The target was a DUF3052 domain-containing protein with this sequence: MAGYSKNPLSKKLGVKEGFVLYPSNAPADYPALVSPLPDNVLIVDALRPDLDMIHFFTKSRDELEAELGNLADHIKQNGMIWISWPKKASKVKTDMTEDEIRRIALPMGLVDVKVCAVDEVWSGLKLVIRRENRK

The starting design was a 68-residue minibinder: NSLSPEEELRILLEIIEEYVPTPFLRRSLEYIKELARRAKPEEKEYVVREARIFLRVVLNSVRRMLSQ

Folding the sequences together gives this model.
Amino acid sequence: MAGYSKNPLSKKLGVKEGFVLYPSNAPADYPALVSPLPDNVLIVDALRPDLDMIHFFTKSRDELEAELGNLADHIKQNGMIWISWPKKASKVKTDMTEDEIRRIALPMGLVDVKVCAVDEVWSGLKLVIRRENRK
Amino acid sequence: NSLSPEEELRILLEIIEEYVPTPFLRRSLEYIKELARRAKPEEKEYVVREARIFLRVVLNSVRRMLSQ
């Protein structure tokens, strides 16, 4: 059976060579989920300034409302935040939906640009800083 | 007890400005102020809804910071 390669998750997320990437609340298998990575990608375990990407996992609307502004303060102006929430099919309890993420993000100056599945449990929505809200 | 959109928006923005806790959210406030300034009458309800959600974001951010 000739290999028909899937588009790897790192590519779907837009991970590029040299990125500094912070997975927050991520599943323990996150490194495996995003493998293989481009060259010189650094996965960090805490917030720091000027991250290229944050990947924030949450089941809670209130948690997203509380954290998203702080996350946005820690990315580059051209950086990104992926928000992941449980799929309905996963049966994991959540009050998060794609629409709720938009409802929270848009008023604070983020815009949604892409959706993808992360794995069997998690969907992802890519947010970036609205051009007018960049420094 | 029925505020006009303009009155509600002014009140919301005053509260938000007092409590905004971070530089990113400060820039977001400036964006919403500009949206409010240029909004046509038919757009005012939309801007009010955006400001209400933003206020909730701001208050939740402050509460979390104060609890830790």

The site spanned two helical stretches of the target, R61 to D73 and R103 to M108, along with neighboring G109 and L110 and the chain's end, I129 to K135. The binder's second helix lay against target D73, M108 and N133, while its third ran from target P107 to the acidic E65 and E67. All structures and effects described here were computed, and none was confirmed by experiment. Each trial was built on, and compared with, the best design so far, called the reference.

The first trial made E18R in the binder's first helix, where the glutamate had no lasting contact with the target. Predicted binding improved, and the mutation entered the reference. The arginine found no steady partner either, so the contacts did not explain the gain.

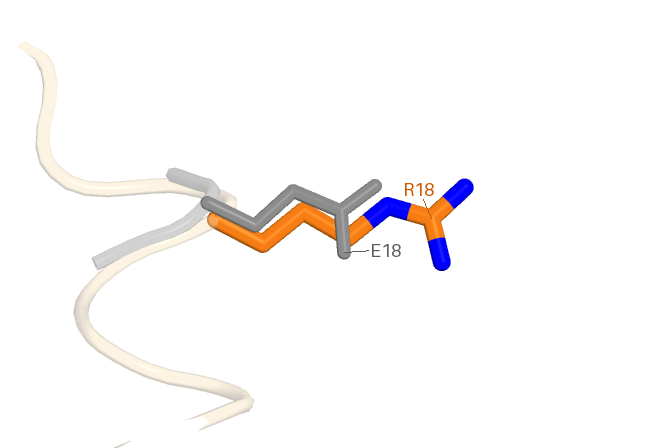
E18R, with the old side chain gray and the new one orange; target residues, blue in close-ups, were too distant to draw here. Dashes in these pictures mark polar contacts in a single prediction; the text counts only contacts that most of the models share.

F24G changed a second-helix residue whose ring nestled among target A72, D73, M108, L110 and I129 and whose backbone hydrogen-bonded to D73. The computed effect on binding was strongly negative. The binder could no longer be placed reliably, probably because glycine left this largely hydrophobic pocket unfilled.

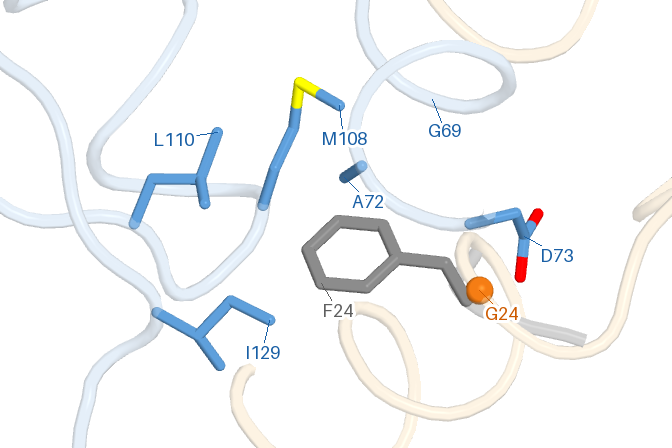
F24G, overlaid on the reference pose, with target A72, D73, M108, L110 and I129.

P23D/I53V altered a second-helix proline resting on target D73 and a third-helix isoleucine lying against target R103 and P107. With both mutations, the complex was expected to be less stable. The valine kept the isoleucine's partners, while the aspartate only grazed D73. Repulsion between the two acids was a plausible cause, though neither mutation was tested alone.

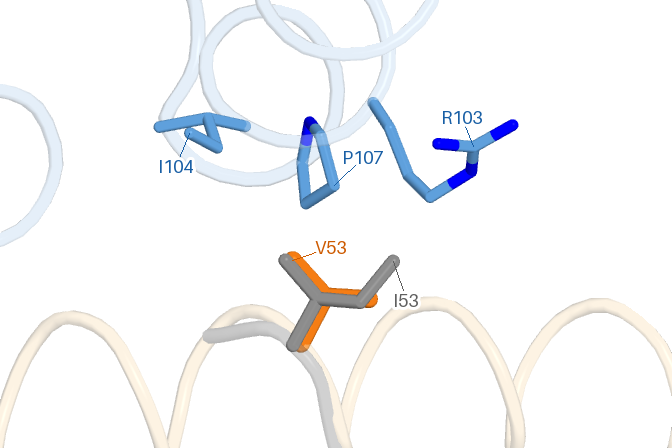
I53V beside target R103, I104 and P107.

R27Q/R56L replaced two binder arginines. R27, in the second helix, lay against the like-charged target K135; R56, in the third, formed a salt bridge with target E65 near target R61. The pair made the design bind far worse in the prediction. The glutamine stayed against K135 and hydrogen-bonded to the backbone of target N133, but the leucine held no steady contact, and binder V57 lost touch with E65. The missing salt bridge may have mattered, although this trial could not separate the mutations.

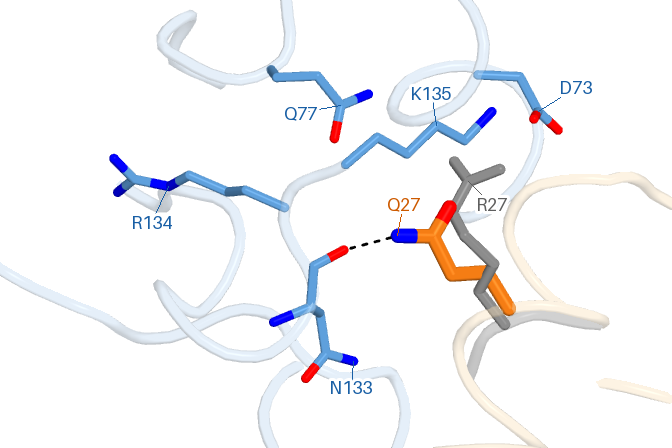
R27Q with target N133, R134 and K135.

F24L put leucine in place of the ring that sat among target A72, D73, M108, L110 and I129. The consequence was a steep fall in predicted binding, and no dependable pose emerged. Hydrophobic character alone seemed insufficient: the pocket probably needed the size and flat shape of the ring.

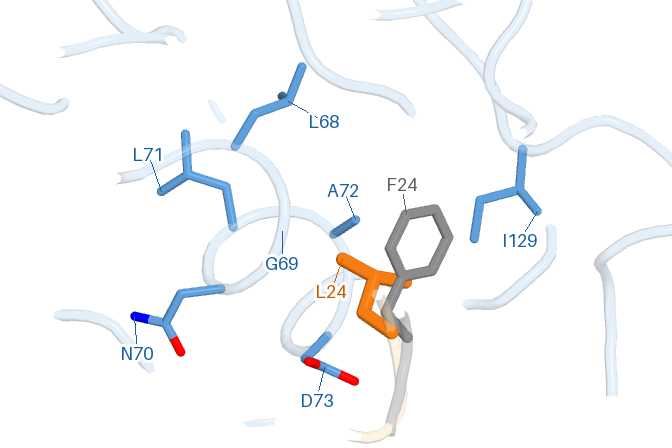
F24L, overlaid on the reference pose, near target G69, A72, D73 and I129.

P21V changed the loop before the binder's second helix, at a proline with no persistent target contact. Its effect on modelled binding was positive, and it joined E18R in the reference. The valine made no regular contact either. Releasing proline's backbone constraint may have helped the loop settle, but the contacts offered no explanation.

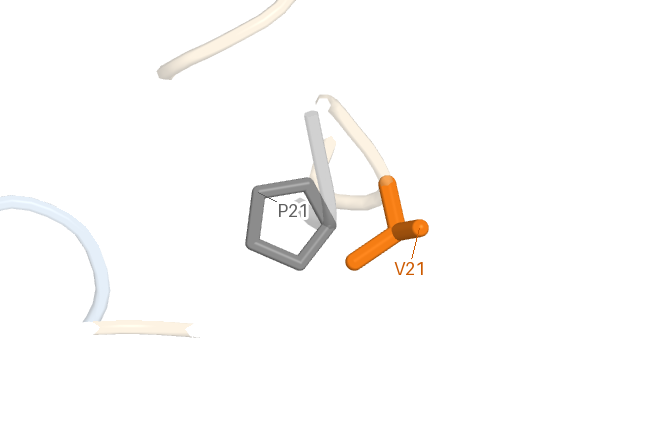
P21V, with no target residue near enough to draw.

S28V replaced a second-helix serine that pressed against target M108 and hydrogen-bonded to its backbone. Once the binder acquired it, the predicted complex was far less stable. The valine touched target M108 and G109 without the hydrogen bond, while binder L25 lost target G69 and binder Y31 lost target P107 and G109. A bulkier, branched side chain may have pushed its neighbors out of position.

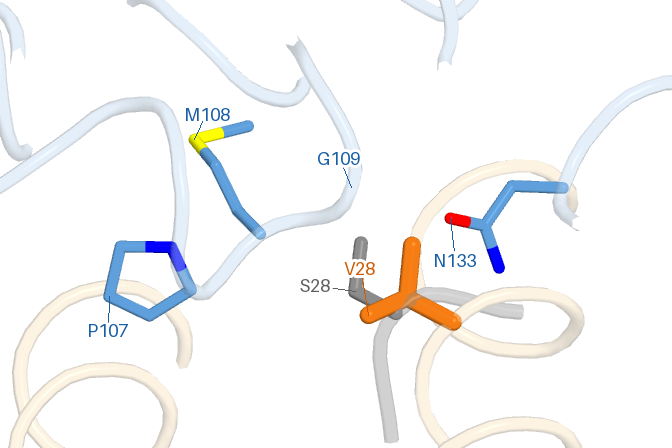
S28V among target P107, M108, G109 and N133.

F24L/E50F changed both the ring in the pocket by target M108 and a third-helix glutamate resting on target P107. This design was computed to bind far worse, and its placement was too uncertain to read contacts from. F24L alone had already done similar damage, so the contribution of E50F remained unknown.

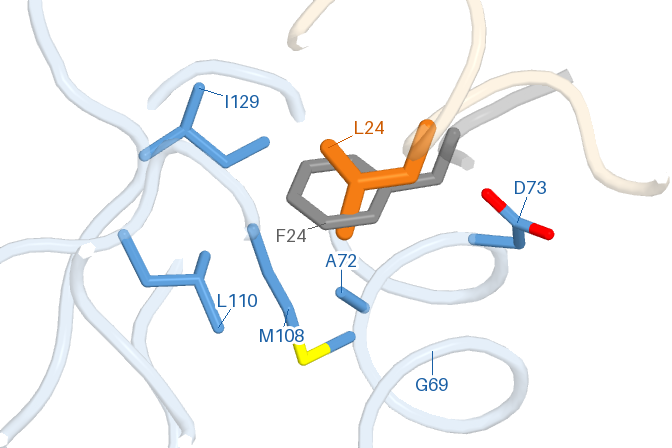
F24L with target A72, D73, M108, L110 and I129.

S28T returned to the serine bonded to the backbone of target M108. Predicted binding worsened sharply. The threonine kept that bond and added one to target N133, and new contacts appeared elsewhere, yet binder L25 and Y31 lost the same partners as with valine. Both replacements branch at the beta carbon, which suggested that crowding was the shared problem and that a hydroxyl could not make up for it.

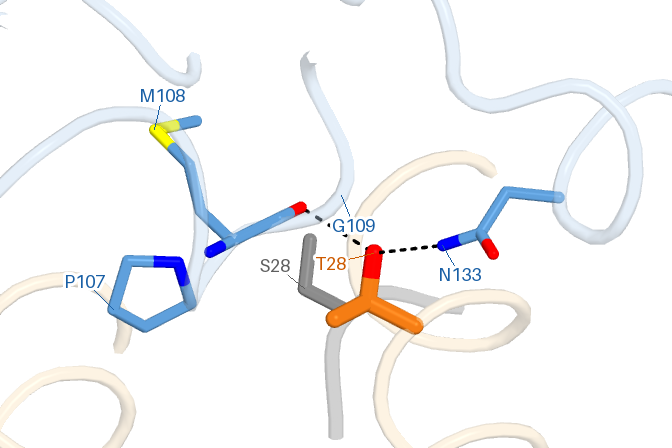
S28T beside target P107, M108, G109 and N133.

R56L, now alone, removed the arginine that paired with target E65. The modelled effect on binding was strongly negative. The leucine merely brushed E65, and binder V57 again lost its contact there. This mutation could therefore cause a large loss without R27Q, probably because the salt bridge outweighed any repulsion from target R61.

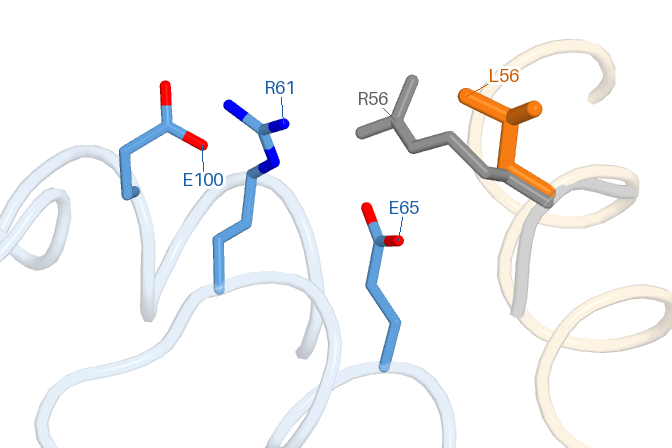
R56L with target R61, E65 and E100.

Y31D replaced a second-helix tyrosine that, in the reference, covered target P107, G109, R130 and N133 and hydrogen-bonded to R130. With aspartate there, the complex was expected to be much less stable. The new residue made only a hydrogen bond to N133, while binder L25 gained contact with target M108. A short acid apparently could not substitute for the broad aromatic surface.

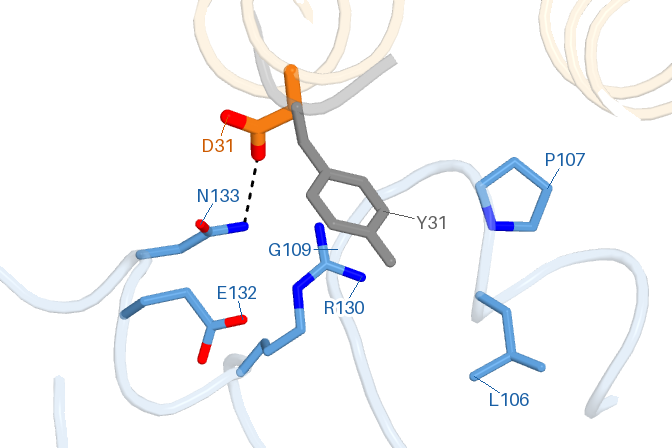
Y31D near target P107, G109, R130 and N133.

L25N altered a second-helix leucine that leaned on target G69. It left the design binding about the same in the prediction, and the reference kept leucine. The asparagine lightly touched target G69 and M108, and binder F24 picked up contact with G69, perhaps compensating.

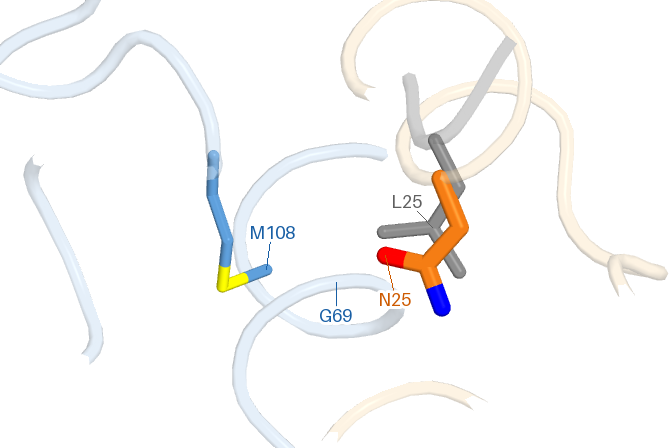
L25N beside target G69 and M108.

F24L/Y31H changed both aromatic residues of the second helix, one in the pocket by target L110 and I129, the other bonded to target R130. Computed binding dropped steeply, with no trustworthy arrangement of the complex. F24L was probably enough to account for this, so histidine at position 31 could not be judged.

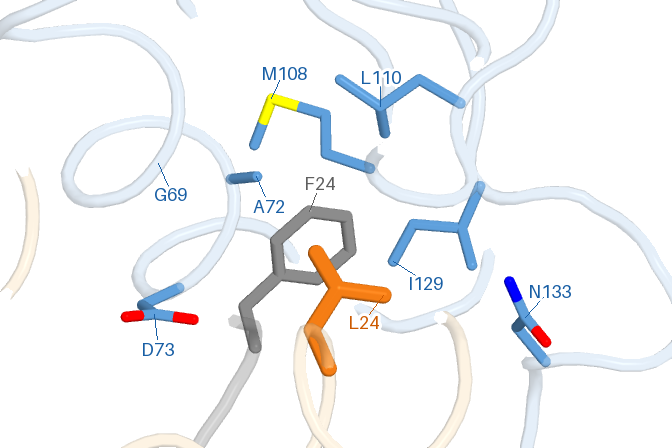
F24L among target A72, D73, M108, L110 and I129.

K44A/E50Q removed two charges from the third helix, where the lysine had no stable target contact and the glutamate lay on target P107. The predicted effect on binding was positive, and both mutations passed into the reference. The alanine likewise had no steady partner, and the glutamine still lay on P107. The contacts thus did not explain the gain, and neither mutation could be credited alone.

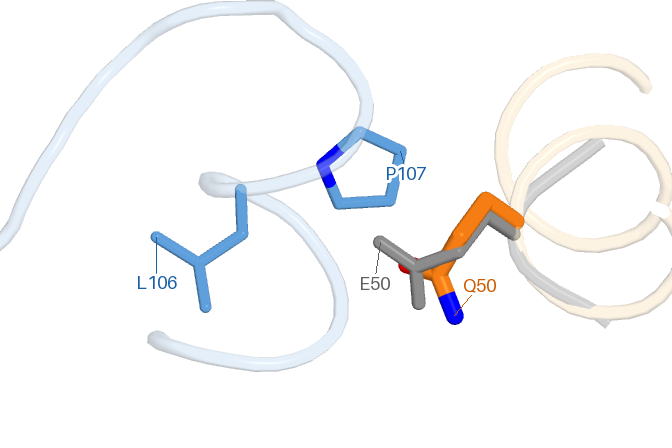
E50Q next to target L106 and P107.

R27Y replaced an arginine that by now hydrogen-bonded to the backbones of target N133 and R134 and rested against target K135. With this mutation, the modelled complex was less stable. The tyrosine made no lasting contact, suggesting that a rigid ring could not follow the target's tail as a flexible polar side chain could.

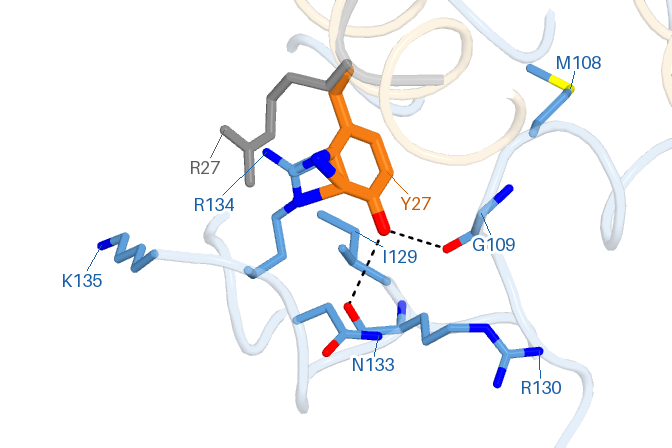
R27Y with target R130, N133, R134 and K135.

F54L changed a third-helix phenylalanine that sat against target M108. The design was predicted to bind much as before, and the mutation was not kept. The leucine only skimmed M108, so close packing from this position seemed to contribute little.

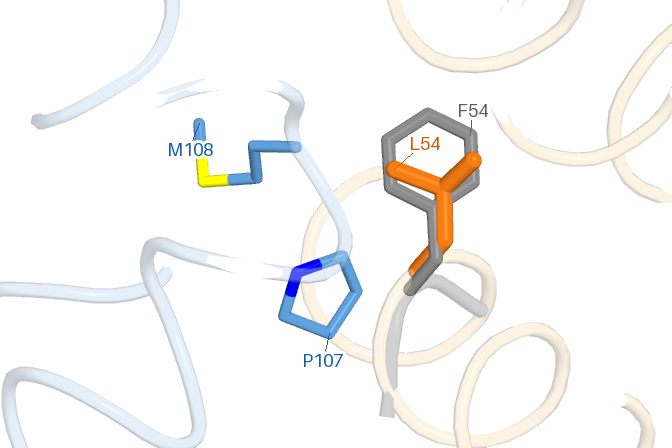
F54L beside target P107 and M108.

F24L was tried on the updated reference, where the ring still met target A72, D73, M108, L110 and I129. Predicted binding again became far worse, and no reliable pose was found. The gains elsewhere had apparently not eased the dependence on this ring.

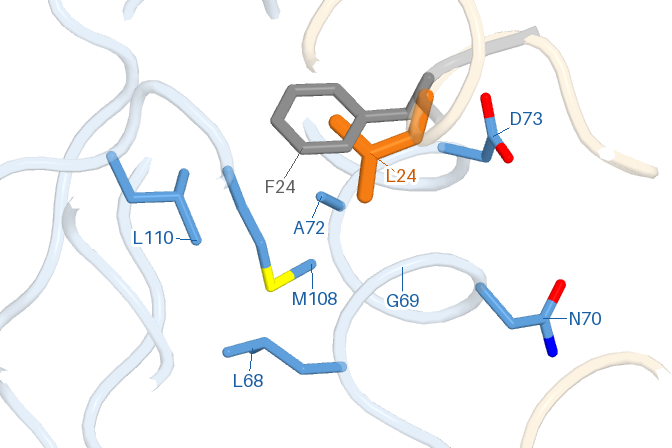
F24L, overlaid on the reference pose, with target A72, D73, M108 and L110.

The best design overall carried E18R/P21V/K44A/E50Q and was predicted to bind far better than the start, with a confidently modelled interface. Its sequence was: NSLSPEEELRILLEIIERYVVTPFLRRSLEYIKELARRAKPEEAEYVVRQARIFLRVVLNSVRRMLSQ

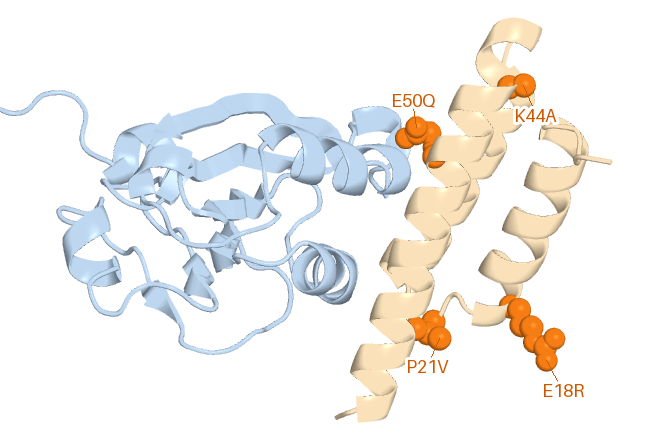
The whole final complex, with the target pale blue, the binder pale orange and the side chains of E18R/P21V/K44A/E50Q as orange spheres.

Against this target, the predictions favored a binder with phenylalanine at position 24 to fill the hydrophobic pocket, a small serine at 28 to bond to the backbone of target M108, tyrosine at 31 to cover the patch around target R130, and arginine at 56 to pair with target E65. Arginine at 27 suited the target's tail better than tyrosine did. Binder N60 and R64 added polar links to target E65 and E67, respectively, though neither was varied. Binder positions 25 and 54 each tolerated the one substitution tried, and the gains came from mutations that had no steady target contact or left their contact unchanged.

The predictions argued against shrinking the binder's aromatic residues to glycine or leucine at 24 or aspartate at 31, placing a beta-branched residue at 28, or trading the charge at 56 for leucine. More tentatively, they also disfavored an acid at binder position 23, next to target D73.